Reading a nanobody's interface with the phage Pf3 protein G5P

The starting design is a nanobody that meets its target, the DNA-binding protein G5P of Pseudomonas phage Pf3, mainly through its CDR3 loop. All structures and binding effects here come from computation, and none has been measured.

Target sequence: MNIQITFTDSVRQGTSAKGNPYTFQEGFLHLEDKPFPLQCQFFVESVIPAGSYQVPYRINVNNGRPELAFDFKAMKRA

Starting design: QVQLQESGGGLVQPGGSLRLSCAASGSVDNIVDMGWYRQAPGKQREQVATIRDLTTLYYADSVKGRFTISRDNAKNTVYLQMNSLKPEDTAVYYCNAVYRLTRGVNLISWGQGTQVTVSS

Folding the sequences together gives this model.
Amino acid sequence: MNIQITFTDSVRQGTSAKGNPYTFQEGFLHLEDKPFPLQCQFFVESVIPAGSYQVPYRINVNNGRPELAFDFKAMKRA
Amino acid sequence: QVQLQESGGGLVQPGGSLRLSCAASGSVDNIVDMGWYRQAPGKQREQVATIRDLTTLYYADSVKGRFTISRDNAKNTVYLQMNSLKPEDTAVYYCNAVYRLTRGVNLISWGQGTQVTVSS
Repeated sequence: MNIQITFTDSVRQGTSAKGNPYTFQEGFLHLEDKPFPLQCQFFVESVIPAGSYQVPYRINVNNGRPELAFDFKAMKRA
Repeated sequence: QVQLQESGGGLVQPGGSLRLSCAASGSVDNIVDMGWYRQAPGKQREQVATIRDLTTLYYADSVKGRFTISRDNAKNTVYLQMNSLKPEDTAVYYCNAVYRLTRGVNLISWGQGTQVTVSS
């Protein structure tokens, strides 16, 4: 399954409680049944060039809770 | 949904100090992080500082040793103490609050912004 995410150049950085650096990048999650995208921050291993992408995703269930899992390595420019 | 209200901005001389406050109201129990960003005229918005609970997660290199982020969890209020202010610190300062949507994805709420002007 694919979803459109529009990434911007805006990043948030920090250090985890264990001392590991992390990066979140601003992106807009587009939902087919909604006129306006959701403004989100996505955990990324490296900064993604700004633009719109079709991103493969799956729904995982952890402890009875559904979670979205995005595959940024398999995404394609929209 | 969380509403954020900044206060404490103003005009200050170089070398001066200001303390910004950001009060959160609404669904505050779901907040993961709070922080401060700033945007100077003609520039992109940049991360200044981020706090999770009482632990600082980030300071921009340009503000290290001069700015301190802190949080009063009982009041759901975050502060930015800005010391030794420079003209390059002039910007609109925005508070934000970050909520977990799912692992690795957060939702963001922004305040309206408060102007900080450092000028002689």

Numbering runs sequentially along each chain, not by an antibody scheme. CDR3 lies along a target strand, with binder G104 and N106 forming backbone-to-backbone hydrogen bonds to target F43 and Q41. Binder V105 rests on target C40, F42 and F70, and binder I108 on target Q39, C40 and Q41. Binder T102 hydrogen-bonds to the backbone of target L68, while D33 in CDR1 forms a salt bridge with target R12.

Every substitution is made in the binder, on the current lead, meaning the best design so far.

The first design combines G104L and N106T, replacing the residues that pair with target F43 and Q41. Does this weaken or strengthen predicted binding?

Result: It weakens it, and no reliable pose emerges. Either side chain might disturb the backbone pairing, but their effects cannot be separated.

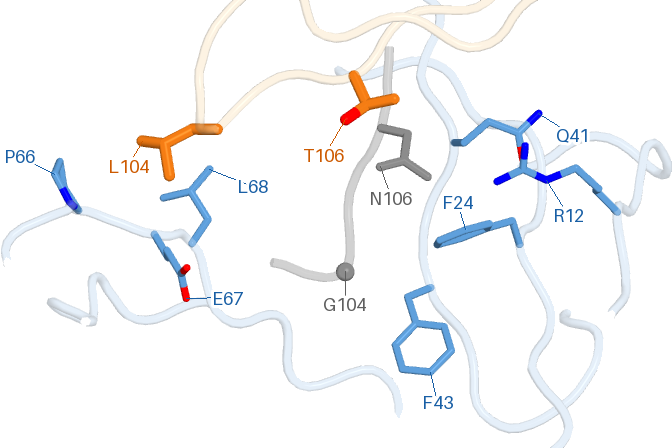
G104L and N106T near target F24, Q41 and F43, with old side chains gray, new ones orange and target residues blue. These views use one predicted model apiece and draw its polar contacts as dashes; the text follows the consensus of the predictions, so the two can differ.

Binder L107 only grazes target L38, Q39 and C40. Would L107D be a step backward?

Result: Yes, predicted binding worsens, and the binder has no dependable placement. A carboxylate may be costly to shield from water beside these uncharged residues.

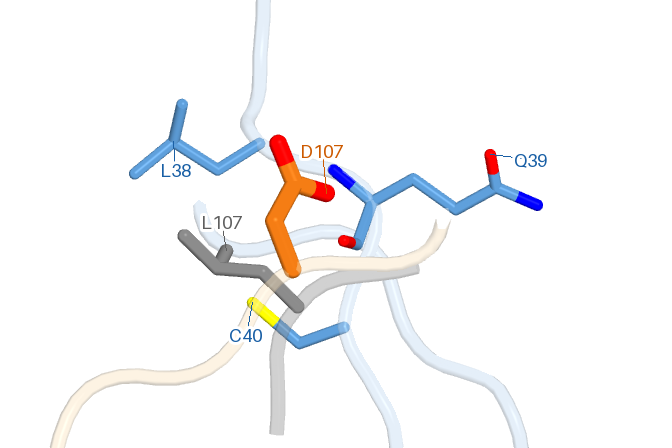
L107D, overlaid on the lead's pose, near target L38, Q39 and C40.

Binder N106 holds target Q41 through its backbone. Assuming N106R were built, would it be expected to beat the current lead?

Result: Most likely, and by a wide margin. R106 keeps the backbone bond and packs against target F24 and Q41. Nearby, binder L107 settles onto target C40 as I108 leaves it. Arginine's reach and flat guanidinium group probably suit the aromatic ring and amide here. This design becomes the lead.

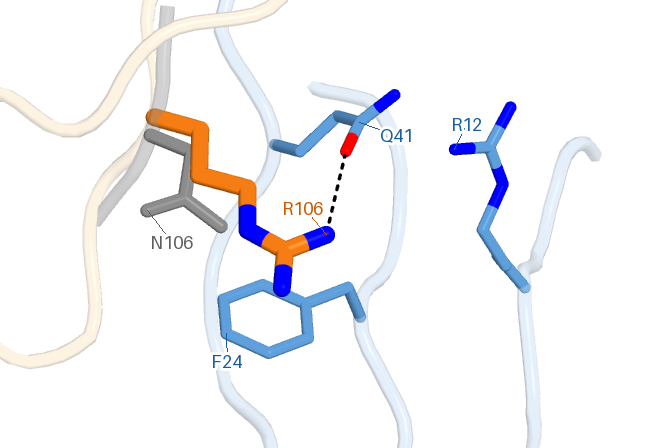
N106R with target R12, F24 and Q41.

Binder G104 pairs with the backbone of target F43, while I108 pairs with target Q39 and lies against Q39 and Q41. Will G104R with I108V let the modelled binder engage more strongly?

Result: Yes, more strongly in the prediction. Both backbone bonds survive. R104 adds packing on target F43, and V108 stays on Q39 but gives up Q41. Binder T102 gains target E67, and L107 loses target L38. Covering the F43 ring could help, though neither substitution is tested alone here. Both are carried forward.

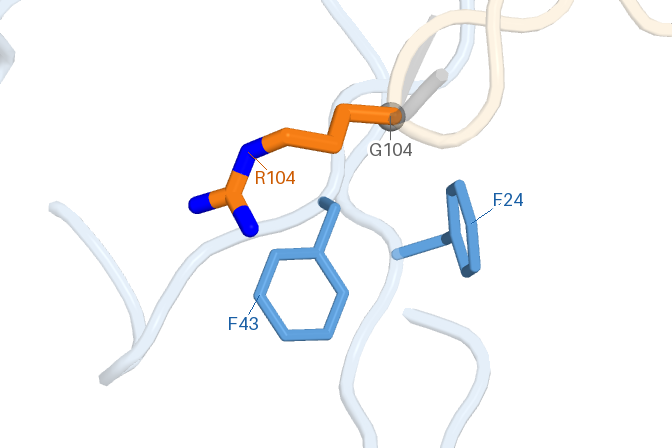
G104R with target F24 and F43.

Binder R52, in CDR2, brushes target Y22, and R106 lies on target F24 and Q41. Does R52E with R106N weaken or strengthen predicted binding?

Result: Neither; it holds about steady, and the lead is unchanged. E52 lightly touches target R12. N106 retains the packing and backbone bond and adds another hydrogen bond to Q41. Both substitutions could be harmless, or their effects could cancel.

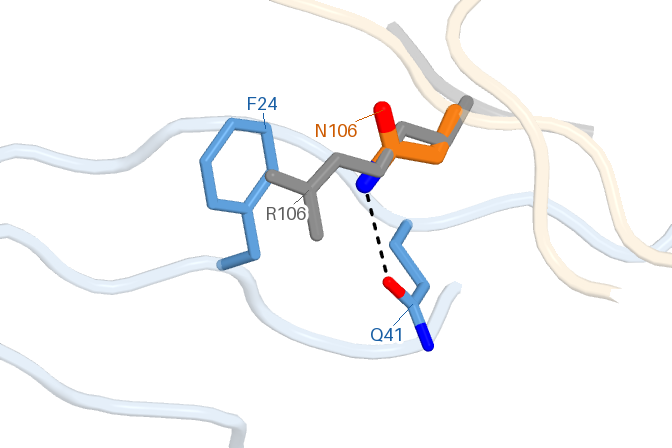
R106N with target F24 and Q41.

In the current lead, binder D33 makes only faint contact with target R12, as R52 does with target Y22. Would D33T with R52F be a step backward?

Result: Yes, predicted binding worsens sharply, with no trustworthy pose. Losing a negative charge near R12 may matter, as may the new bulky ring; the design cannot distinguish them.

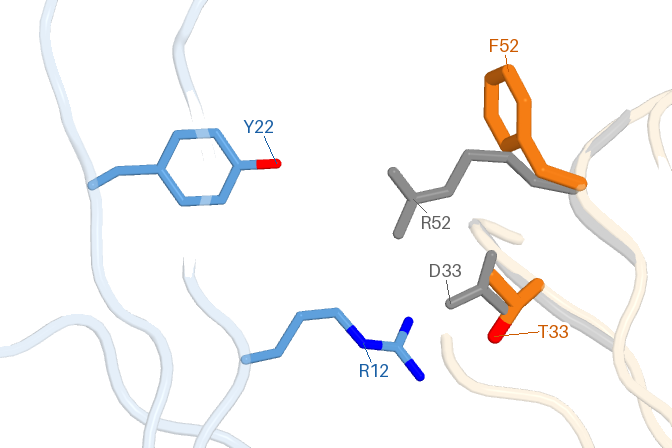
D33T and R52F, overlaid on the lead's pose, near target R12 and Y22.

Now R106N comes alone, removing the arginine that rests on target F24 and Q41. Would this variant be expected to beat the current lead?

Result: Probably not; it falls far short. N106 keeps only the backbone bond to Q41. Since the same substitution was tolerated alongside R52E, that glutamate appears to have compensated, perhaps by replacing a positive charge with a negative one near target R12.

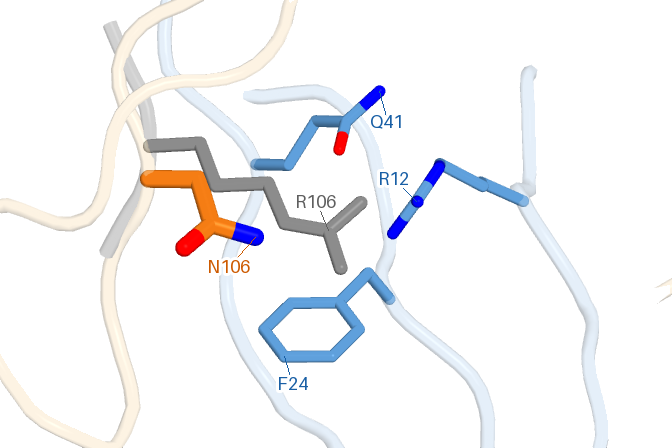
R106N with target R12, F24 and Q41.

Binder L101 sits in CDR3 without any lasting target contact. Will L101V let the modelled binder engage more strongly?

Result: No, about as strongly. Valine also stays clear of the target, which likely explains why shortening the side chain matters little. The lead keeps leucine.

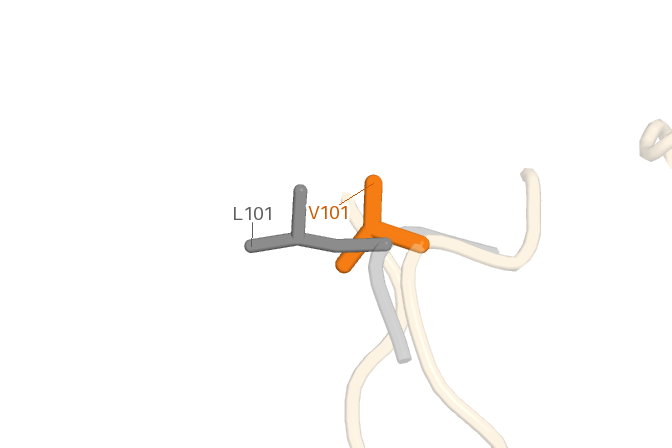
L101V, with no target residue close enough to be drawn.

R106K keeps the positive charge of the binder residue lying on target F24 and Q41. Does it weaken or strengthen predicted binding?

Result: It weakens it greatly, leaving the pose uncertain. Charge alone is apparently insufficient. Lysine ends in a compact ammonium group, without arginine's flat face for packing or its spread of hydrogen-bond donors.

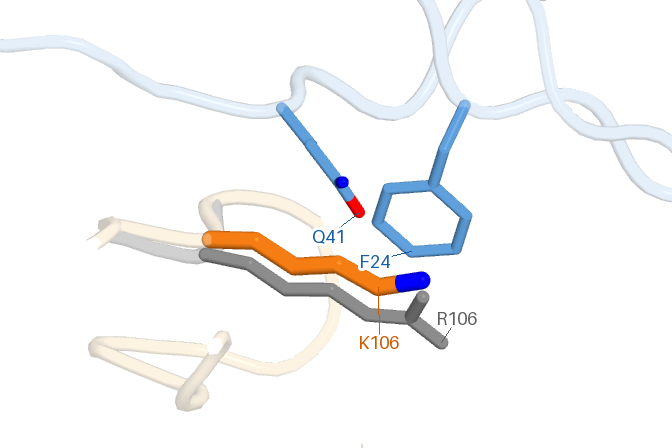
R106K, overlaid on the lead's pose, near target F24 and Q41.

Binder L57, in CDR2, has no persistent contact with the target. Would L57I be a step backward?

Result: No, the prediction is a step forward. I57 makes no steady contact either, but binder R52 now packs against target R12, and binder D53 forms a salt bridge with it. The effect seems indirect, with isoleucine's branching perhaps repositioning CDR2. This design is the new lead.

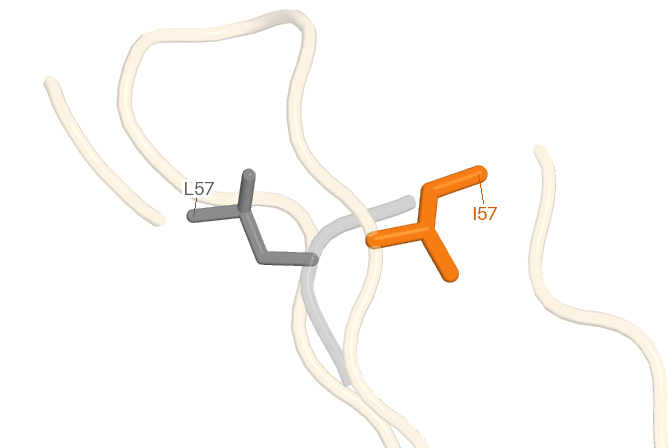
L57I, with no target residue within drawing range.

Binder V105 nestles against target F42 and F70. Assuming V105F were built, would it be expected to outdo the current lead?

Result: Probably not; it falls short. F105 keeps both aromatic partners and adds target C40. Binder L107 also gains C40, and R106 gains a hydrogen bond to target Q41. These additions do not explain the decline, though the larger ring might fit only with strain.

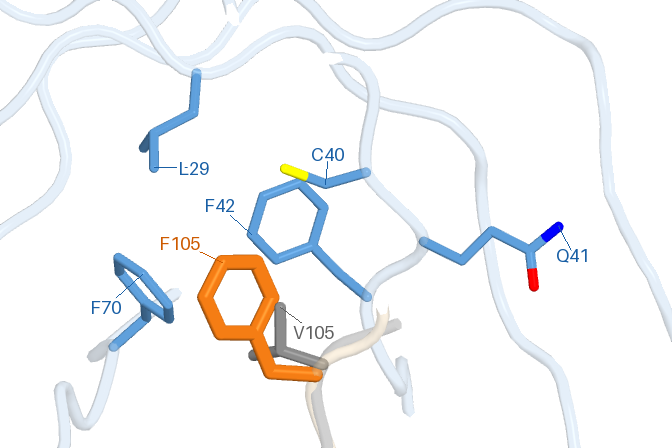
V105F with target L29, C40, Q41, F42 and F70.

Binder V108 both packs on target Q39 and pairs with its backbone. Will V108S let the modelled binder engage more strongly?

Result: No, far less strongly in the prediction. S108 retains both interactions, but binder V98 loses its contact with target Q41. A branched, nonpolar side chain may brace this part of the loop in a way that small, polar serine cannot.

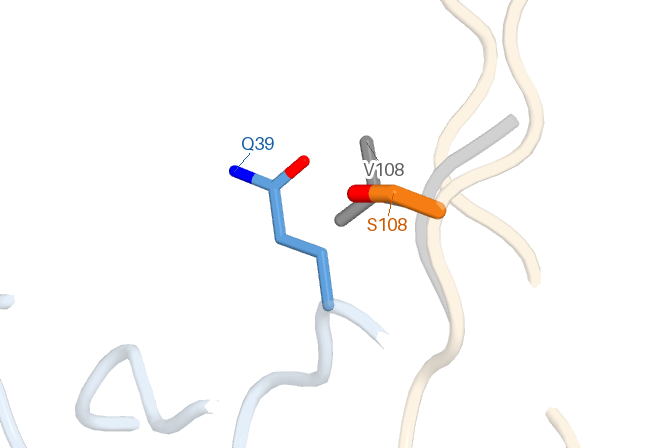
V108S with target Q39.

In the lead that carries L57I, binder R106 still lies on target F24 and Q41, and sits close to the like charge of target R12. Does R106N weaken or strengthen predicted binding in this setting?

Result: It weakens it. N106 keeps F24 and the backbone bond, trading packing on Q41 for another hydrogen bond to it. Arginine's broader surface seems worth more than that bond and relief from charge repulsion combined.

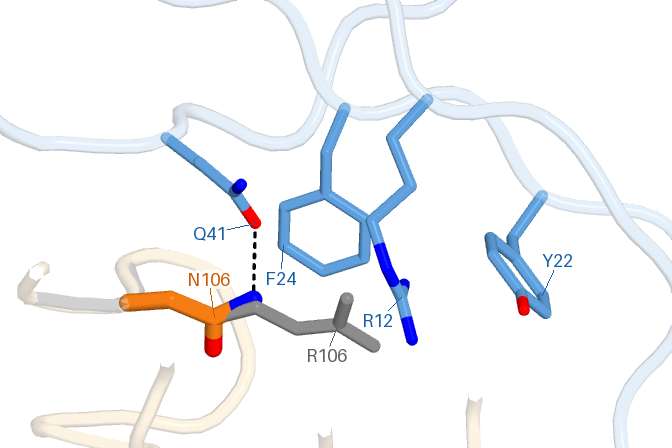
R106N with target R12, Y22, F24 and Q41.

V108I restores the original residue where binder V108 meets target Q39. Would it be a step backward?

Result: No, predicted binding more or less stands still, and the lead keeps valine. I108 makes the same contacts, so either branched side chain seems adequate. This suggests that G104R supplied the earlier joint gain, although the background has since changed.

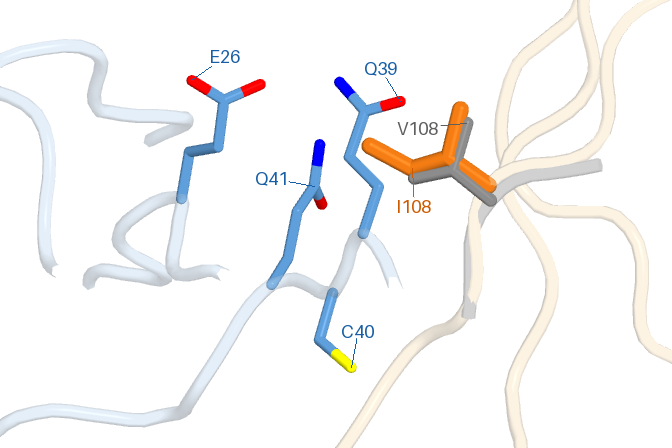
V108I with target E26, Q39, C40 and Q41.

Binder V98 rests against target Q41. Assuming V98R were built, would it be expected to beat the current lead?

Result: Probably not; it falls well short and yields no convincing pose. A long, charged side chain may crowd Q41, which binder R106 already contacts.

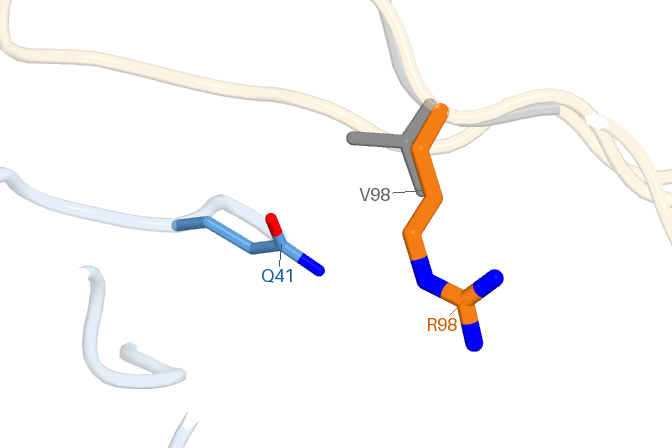
V98R, overlaid on the lead's pose, near target Q41.

R106V puts a short, nonpolar residue where the binder's arginine covers target F24 and Q41, near R12. Will it let the modelled binder engage more strongly?

Result: No, predicted binding is much weaker, and no pose can be trusted. Valine generally suits strands, but probably lacks the reach and polar tip useful here.

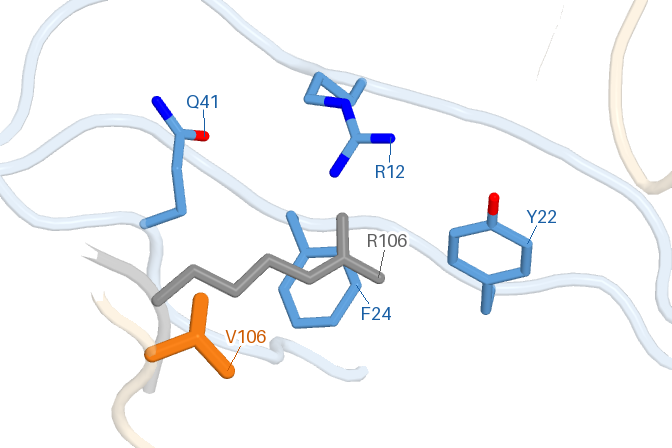
R106V with target R12, Y22, F24 and Q41.

The best design overall carries L57I, G104R, N106R and I108V. It is predicted to bind far better than the start, and its interface is modelled with confidence.

Final design: QVQLQESGGGLVQPGGSLRLSCAASGSVDNIVDMGWYRQAPGKQREQVATIRDLTTIYYADSVKGRFTISRDNAKNTVYLQMNSLKPEDTAVYYCNAVYRLTRRVRLVSWGQGTQVTVSS

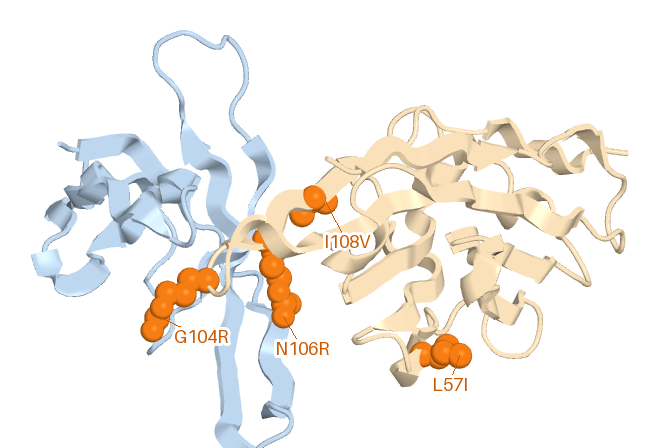
The whole final complex, with the target pale blue, the binder pale orange and side chains that differ from the start as orange spheres.

The predictions favor a CDR3 whose positions 104, 106 and 108 pair backbones with target F43, Q41 and Q39. Arginine is the preferred residue at binder 106, covering target F24 and Q41, and it probably helps at 104 by covering F43. Compact valines suit binder 105, against target F42 and F70, and 98, against target Q41. Position 108 accepts valine or isoleucine. Around target R12, the best design has salt bridges from binder D33 and D53, the latter apparently helped by isoleucine at 57. D53 also hydrogen-bonds to target Y22.

The predictions disfavor lysine or valine at binder 106, and asparagine there unless R52E accompanies it. They also disfavor arginine at 98, phenylalanine at 105, aspartate at 107, serine at 108, and the pairs G104L with N106T and D33T with R52F. On this target, a side chain's shape and its effect on neighbors appear to matter more than simply adding contacts.